Student: What is the target, and where does the binder sit?

Tutor: It is a Burkholderia lytic transglycosylase, or possibly one domain of it, from a family that cuts bacterial cell wall. The site is a mostly helical patch near the end of the chain. Structures and outcomes here are computed, not measured: each change in binding reflects how a structure prediction model rates that variant's interface.

Student: Here is the target: MNISSRPIGMFVLLMLLSGRPSIALASCWSEAAAQYDVDPILLKAIGWHESRGWSGAKGPVLPDGNRAIGVMQINTVHLPTLMRAGIRREDLLDACTSEKVGAWVLANCIKQFGPTWKAVGCYNTGPASSNVAAQLRYVRSVQRYYAAYQRDAAREQQK

And the starting minibinder: MSEDFDKALELLDMDAEEILERLVEAAEENGNIEMIKAVASVAEEQDPESAETFRKYAARLLS

This is the structural model for those sequences.
Amino acid sequence: MNISSRPIGMFVLLMLLSGRPSIALASCWSEAAAQYDVDPILLKAIGWHESRGWSGAKGPVLPDGNRAIGVMQINTVHLPTLMRAGIRREDLLDACTSEKVGAWVLANCIKQFGPTWKAVGCYNTGPASSNVAAQLRYVRSVQRYYAAYQRDAAREQQK
Amino acid sequence: MSEDFDKALELLDMDAEEILERLVEAAEENGNIEMIKAVASVAEEQDPESAETFRKYAARLLS
């Protein structure tokens, strides 16, 4: 599956350098999803649930000192791993970076639980949580956004 | 495990009386108590008219 990311990856690189084919600048959802082999509509639905699309969103500081940052509400618990990959805390406020990291988190949940709604619950609580009620509430909200975005995608394909 | 989670999501789309019936059946069949408690907690929130019923049921499942 090494070819499907090439045109989009090249377009994203060009977006950083210049002005702008609209497709290179319009969204990283498709690129982020392709990079980690997750459903782009699901990824977008999670992002809407987490931040309503606000790249500057910051969650409260938790008892362990961590917090969620950016459009995908990336937990700072991931920072040691992210920093080894060259991604800094402030980069999580960048929408495209947050979307790619969010896709990576979701892909890890899918690796553990399969391509199931339990994996989406894992995105919310982390993989070790026993808080099934929180996972159910989260997933029901994401399912509503997912269905709405699927309808939007279907309408666009019919044009 | 993922199967139980998906079934819980389907259950929560039913009306409150049906949800309760299915939770009682699951508990009688030695179903996953943690999942049953979780569904009851969510059902309590989504149907205010039945909230006390679900709250009382969840309390009975204490172990």
């Amino acid at each position: 599956m090494n070819i499907s990311s090439r045109p989009i990856g090249m377009f994203v690189l060009l977006m950083l350098l210049s002005g702008r084919p609209s497709i290179a600048l319009a969204s990283c959802w498709s690129e982020a999803a392709a990079q980690y082999d997750v459903d782009p509509i699901l990824l977008k639905a999670i992002g809407w649930h987490e931040s309503r699309g606000w790249s500057g969103a910051k969650g409260p500081v938790l008892p362990d000192g961590n917090r969620a940052i950016g459009v995908m509400q990336i937990n700072t618990v991931h920072l040691p791993t992210l920093m080894r990959a060259g991604i800094r805390r402030e980069d999580l406020l960048d929408a495209c970076t947050s979307e790619k990291v969010g896709a990576w988190v979701l892909a890890n949940c899918i690796k553990q639980f399969g391509p199931t709604w339990k994996a989406v619950g894992c995105y919310n609580t982390g993989p070790a949580s026993s808080n099934v009620a929180a996972q159910l509430r989260y997933v029901r909200s994401v399912q509503r956004y997912y269905a709405a975005y699927q309808r939007d995608a279907a309408r666009e394909q019919q044009k | 495990m993922s199967e139980d989670f998906d079934k819980a999501l389907e259950l929560l789309d039913m009306d409150a009386e049906e949800i309760l019936e299915r939770l009682v059946e699951a508990a009688e069949e030695n179903g996953n108590i943690e999942m049953i408690k979780a569904v009851a907690s969510v059902a309590e929130e989504q149907d205010p008219e039945s909230a006390e019923t679900f709250r009382k049921y969840a309390a009975r499942l204490l172990s």

Tutor: Residues numbered above 100 are the target's, and the rest are the binder's. Each step alters the parent, the best design so far.

Student: Take phenylalanine 5 to histidine, alanine 8 to valine, serine 41 to tyrosine and glutamine 46 to arginine.

Tutor: Phe5 nestles among Trp117, Lys118, Val132, Gln135, Leu136 and Val139. Ala8 meets Leu136, Ser41 hydrogen-bonds to Arg137, and Gln46 grazes Arg140. The variant ranks far lower, with no reliable placement. Polar histidine probably suits Phe5's greasy surroundings poorly.

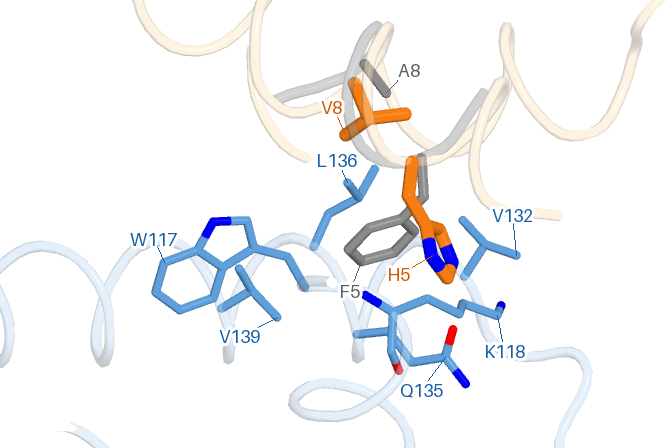
Phe5His and Ala8Val overlaid on the parent's pose near Trp117 and Leu136, with old side chains gray, new ones orange and target residues blue. Each close-up shows one of several predicted models, with close polar atoms joined by dashes; a bond that most other predictions lack is treated as absent in the text.

Student: What about valine 39 to alanine and serine 41 to arginine?

Tutor: Val39 only brushes Leu136, while Ser41 bonds to Arg137. Predicted binding is much weaker, and the pose is uncertain. Arg137 might repel the new arginine, or trimming Val39 might loosen the binder's fold.

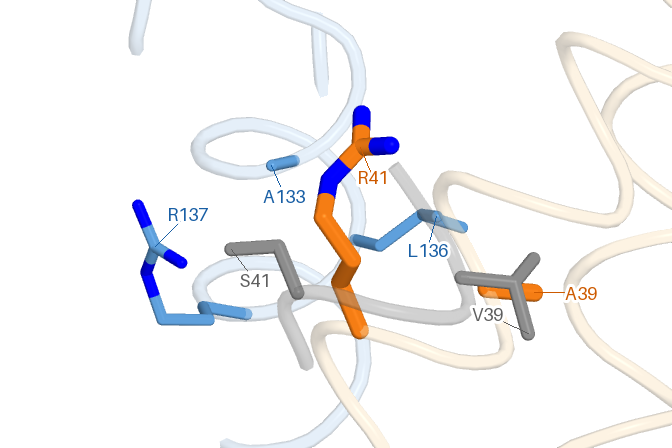
Ser41Arg and Val39Ala near Leu136 and Arg137.

Student: Serine 2 to alanine, aspartate 6 to glutamate, methionine 35 to isoleucine and serine 41 to lysine?

Tutor: Ser2 touches Thr116, Asp6 grazes Trp117, Met35 rests on Val132, and Ser41 bonds to Arg137. The ranking hardly moves, so the parent stays. Ala2 still touches Thr116, and Glu6 lies against Trp117, hydrogen-bonding to its backbone. However, Ile35 scarcely reaches Val132, Val42 loses Arg137, and Lys41 sits near that like charge. Gains and losses may cancel, and positive charge at 41 alone seems insufficient to explain the previous step.

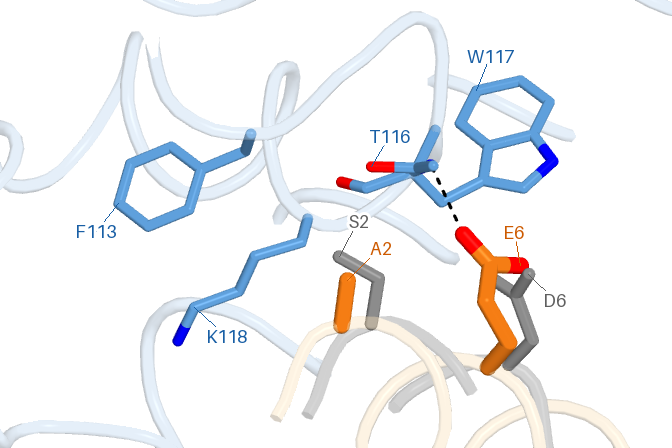
Ser2Ala and Asp6Glu near Thr116 and Trp117.

Student: Alanine 8 to proline and leucine 9 to arginine?

Tutor: Both contact Leu136, and Leu9 also meets Trp117 and Val139. Predicted affinity falls sharply, leaving no dependable pose. Proline likely disrupts the first helix, and arginine brings charge to a hydrophobic patch.

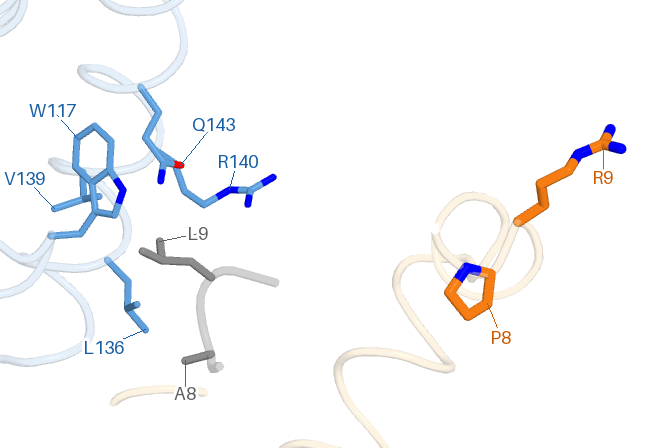
Leu9Arg and Ala8Pro overlaid on the parent's pose near Trp117, Leu136 and Val139.

Student: Serine 2 to aspartate, alanine 38 to leucine, valine 42 to isoleucine and glutamate 45 to tryptophan?

Tutor: Ser2 touches Thr116, and Ala38 faces Val132 and Ala133. Val42 meets Ala133, Leu136 and Arg137, with which Glu45 forms a salt bridge. This ranks far worse and cannot be placed confidently. Larger side chains may crowd the third helix, and tryptophan cannot supply Glu45's charge.

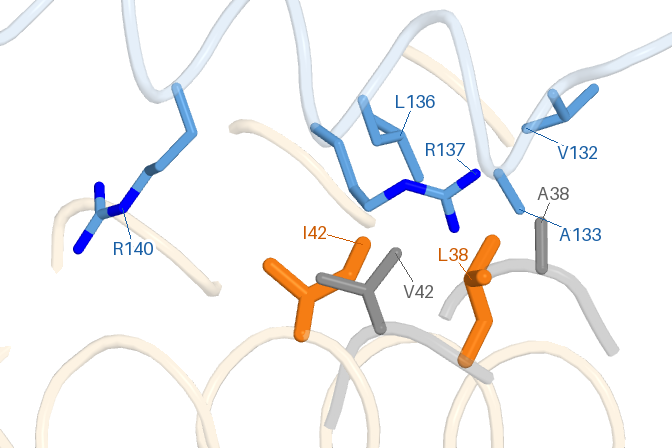
Val42Ile and Ala38Leu near Val132, Ala133 and Leu136.

Student: Phenylalanine 5 to lysine, aspartate 6 to threonine, leucine 12 to isoleucine and aspartate 13 to serine?

Tutor: Phe5 occupies the hydrophobic patch and Asp6 grazes Trp117. Leu12 leans on Arg140 with a backbone hydrogen bond, and Asp13 pairs with Arg140's charge. These changes are expected to reduce affinity greatly. No clear pose emerges, plausibly because both an aromatic ring and a salt bridge are removed.

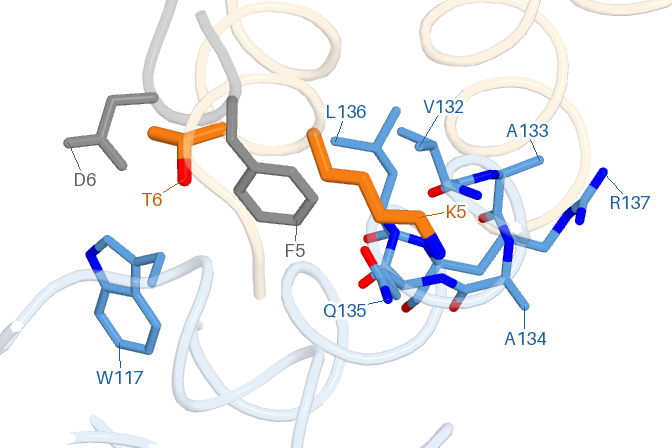
Phe5Lys and Asp6Thr overlaid on the parent's pose near Trp117, Val132 and Leu136.

Student: Phenylalanine 5 to tryptophan, leucine 9 to isoleucine, alanine 38 to methionine and serine 41 to glutamate?

Tutor: Phe5 and Leu9 share Trp117, Leu136 and Val139, Ala38 faces Val132 and Ala133, and Ser41 bonds to Arg137. The design ranks much lower, its position unresolved. The first three replacements stay hydrophobic, so shape may matter too.

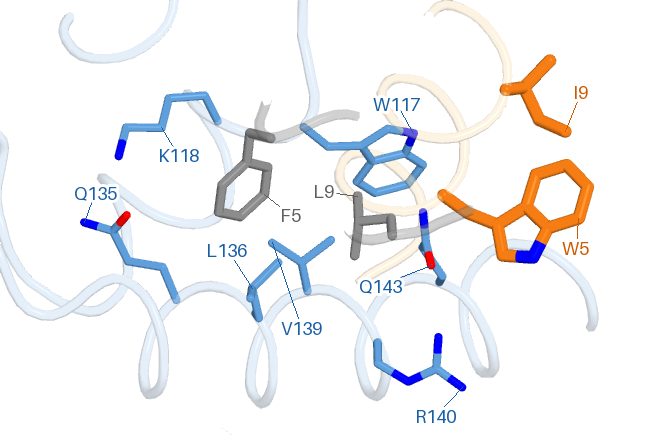
Phe5Trp and Leu9Ile overlaid on the parent's pose near Trp117, Leu136 and Val139.

Student: Alanine 8 to tyrosine, leucine 9 to valine, leucine 12 to isoleucine and glutamate 45 to methionine?

Tutor: Ala8 and Leu9 contact Leu136, Leu12 meets Arg140, and Glu45 pairs with Arg137. Predicted binding is far weaker, without a trustworthy pose. Tyrosine may be too bulky, and valine and isoleucine favor helices less than leucine does.

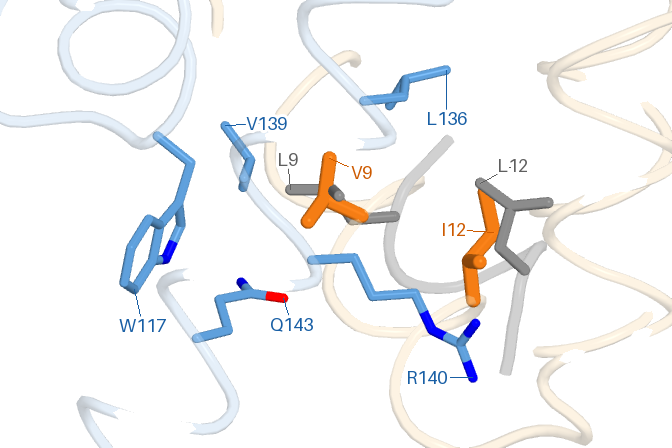
Leu9Val and Leu12Ile near Leu136, Val139 and Arg140.

Student: Aspartate 6 to glutamate, aspartate 15 to proline, glutamate 34 to aspartate and alanine 58 to arginine?

Tutor: Asp6 grazes Trp117, and the others make no lasting target contact. This ranks higher and becomes the parent. The longer Glu6 lies against Trp117 and bonds to its backbone, while the rest stay clear of the target. That bond may help, but it also appeared in a step with no net gain, so the other changes, such as a loop-stiffening Pro15, could contribute.

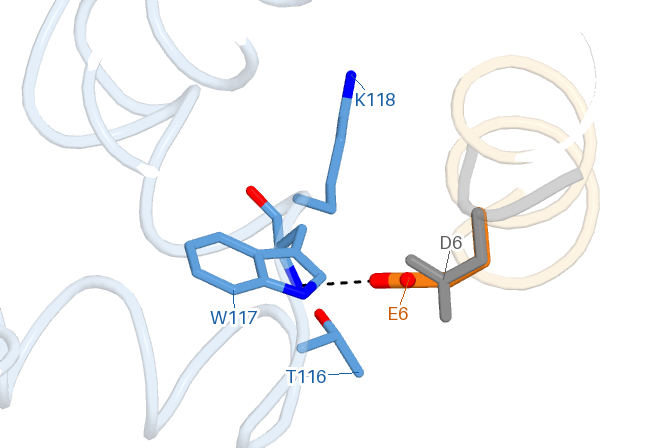
Asp6Glu near Thr116, Trp117 and Lys118.

Student: Methionine 1 to serine, serine 2 to alanine, glutamate 6 to phenylalanine and glutamine 46 to glutamate?

Tutor: Met1 has no consistent partner. In this parent, Ser2 bonds to Phe113's backbone, Glu6 to Trp117's backbone, and Gln46 to Arg140. Predicted affinity is about unchanged, and the parent remains. Ala2 touches Thr116, Phe6 loses Trp117, and Glu46 forms a salt bridge with Arg140, perhaps offsetting the lost bonds.

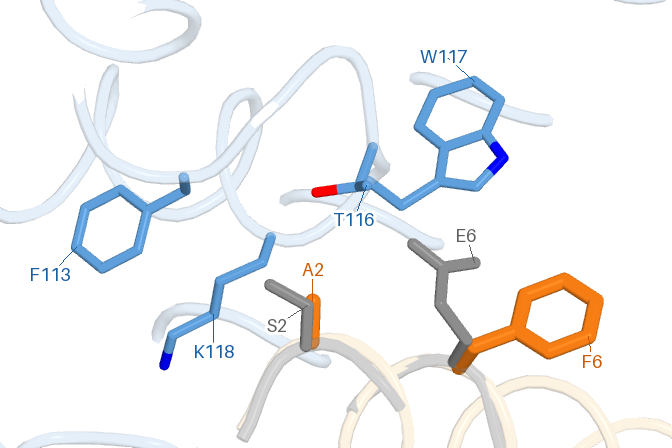
Ser2Ala and Glu6Phe near Phe113, Thr116 and Trp117.

Student: Leucine 12 to glutamine, serine 41 to tryptophan, valine 42 to isoleucine and glutamine 46 to tyrosine?

Tutor: Leu12 and Val42 touch Leu136, Leu12 and Gln46 bond to Arg140, and Ser41 bonds to Arg137. The result ranks far worse, with no convincing placement. Glutamine gives up hydrophobic surface, and the large rings may crowd the arginines.

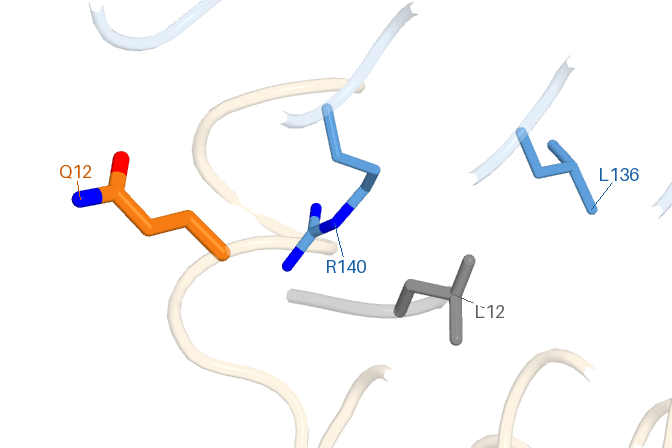
Leu12Gln overlaid on the parent's pose near Leu136 and Arg140.

Student: Alanine 8 to glutamate, leucine 12 to isoleucine, alanine 38 to leucine and glutamate 45 to tyrosine?

Tutor: Ala8 and Leu12 meet Leu136, Ala38 faces Val132 and Ala133, and Glu45 pairs with Arg137. Predicted affinity falls steeply, and the pose is doubtful. Possible causes include charge beside Leu136, bulk at 38 and the missing salt bridge.

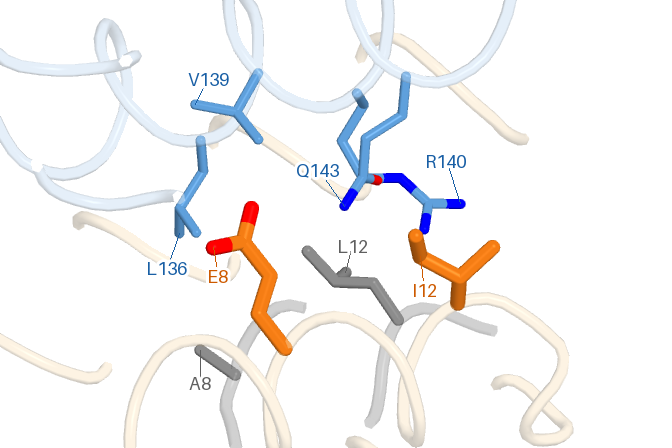
Leu12Ile and Ala8Glu overlaid on the parent's pose near Leu136 and Arg140.

Student: Leucine 12 to tryptophan and aspartate 13 to lysine?

Tutor: Both engage Arg140, Asp13 through a salt bridge, and Leu12 also touches Leu136. The pair ranks much lower, with no settled pose. Lysine likely turns attraction into repulsion, and tryptophan may not fit.

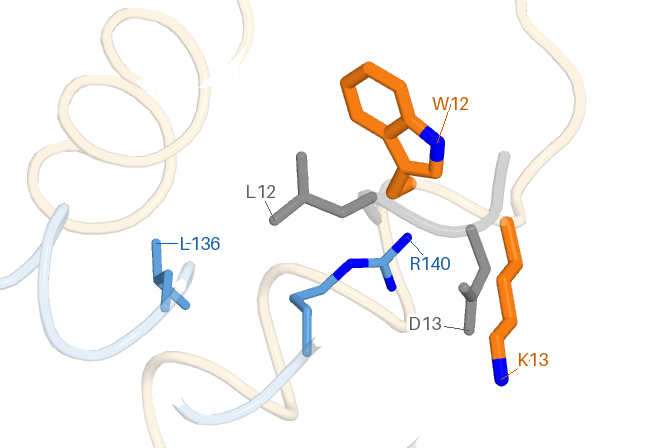
Leu12Trp and Asp13Lys overlaid on the parent's pose near Leu136 and Arg140.

Student: Leucine 9 to tyrosine, leucine 12 to methionine, alanine 38 to glutamine and valine 42 to isoleucine?

Tutor: Leu9, Leu12 and Val42 surround Leu136, with Ala38 against Val132 and Ala133. A large reduction in affinity is expected, and placement is unreliable. Reshaping so many close contacts probably spoils the fit.

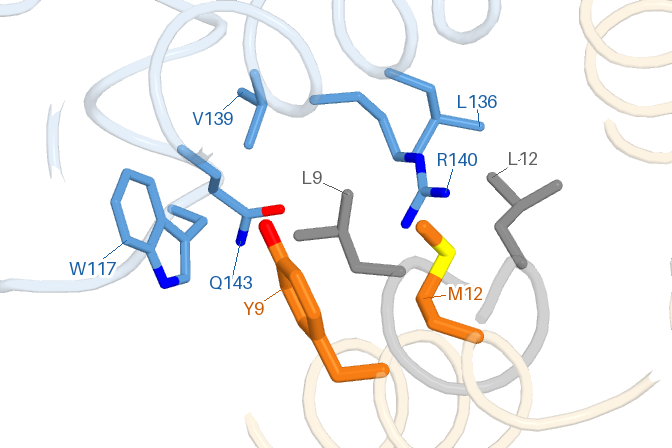
Leu9Tyr and Leu12Met overlaid on the parent's pose near Trp117, Leu136 and Arg140.

Student: Asparagine 30 to glycine and glutamine 46 to glutamate?

Tutor: Asn30 sits in a loop without steady contact, and Gln46 hydrogen-bonds to Arg140. Predicted binding is stronger, making this the parent. Glu46 forms a salt bridge with Arg140, a plausible gain. Still, it gave no net benefit in different company earlier, and Gly30, though off the interface, may ease the loop's turn.

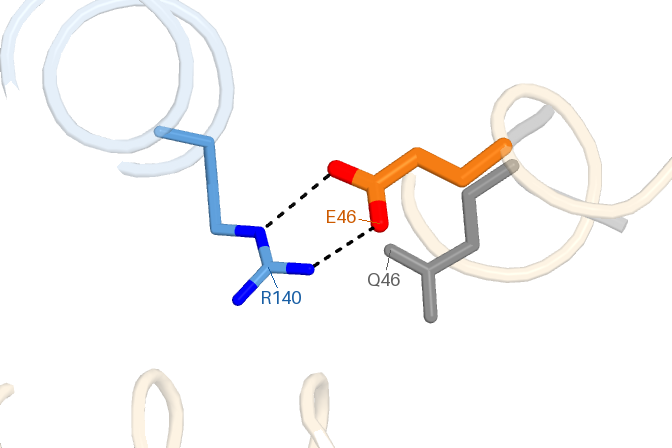
Gln46Glu beside Arg140.

Student: Serine 2 to tryptophan, phenylalanine 5 to tryptophan, leucine 9 to methionine and leucine 12 to glutamine?

Tutor: Ser2 now bonds to Thr116, Phe5 and Leu9 cover the hydrophobic patch, and Leu12 meets Arg140. This ranks far lower, lacking a credible pose. The first helix probably no longer matches the target's surface.

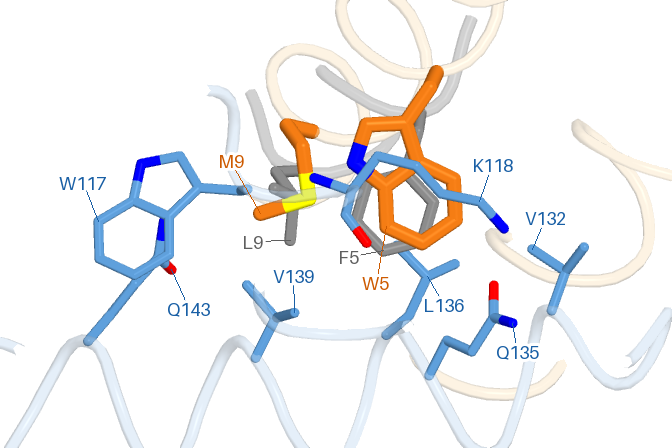
Phe5Trp and Leu9Met near Trp117, Leu136 and Val139.

Student: Which design comes out best?

Tutor: The parent carrying Glu6, Pro15, Gly30, Asp34, Glu46 and Arg58. It ranks far better than the start, with a confidently predicted interface: MSEDFEKALELLDMPAEEILERLVEAAEEGGNIDMIKAVASVAEEEDPESAETFRKYRARLLS

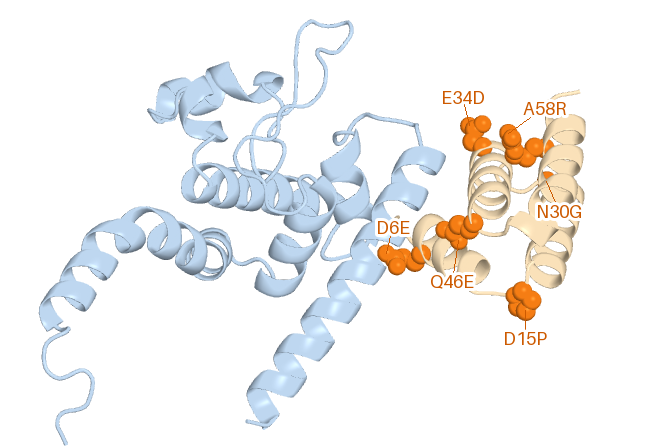
The final complex, with the target pale blue, the binder pale orange and side chains differing from the start as orange spheres.

Student: So what does this target want?

Tutor: The predictions favor keeping Phe5 and Leu9 on the hydrophobic patch of Trp117, Leu136 and Val139, with Leu12 against Arg140. They favor compact side chains at Ala8, Ala38 and Val42, facing Leu136, Val132 and Ala133. Acids suit the arginines: Asp13 and Glu46 for Arg140, and Glu45 for Arg137, alongside a small, polar Ser41. Glu6 adds a bond to Trp117's backbone, though that position and 2 look more forgiving.

They disfavor charge in the hydrophobic patch, proline within the first helix, bulk at the compact positions, and losing Asp13 or Glu45. Every step combines changes, so each position's role remains an inference.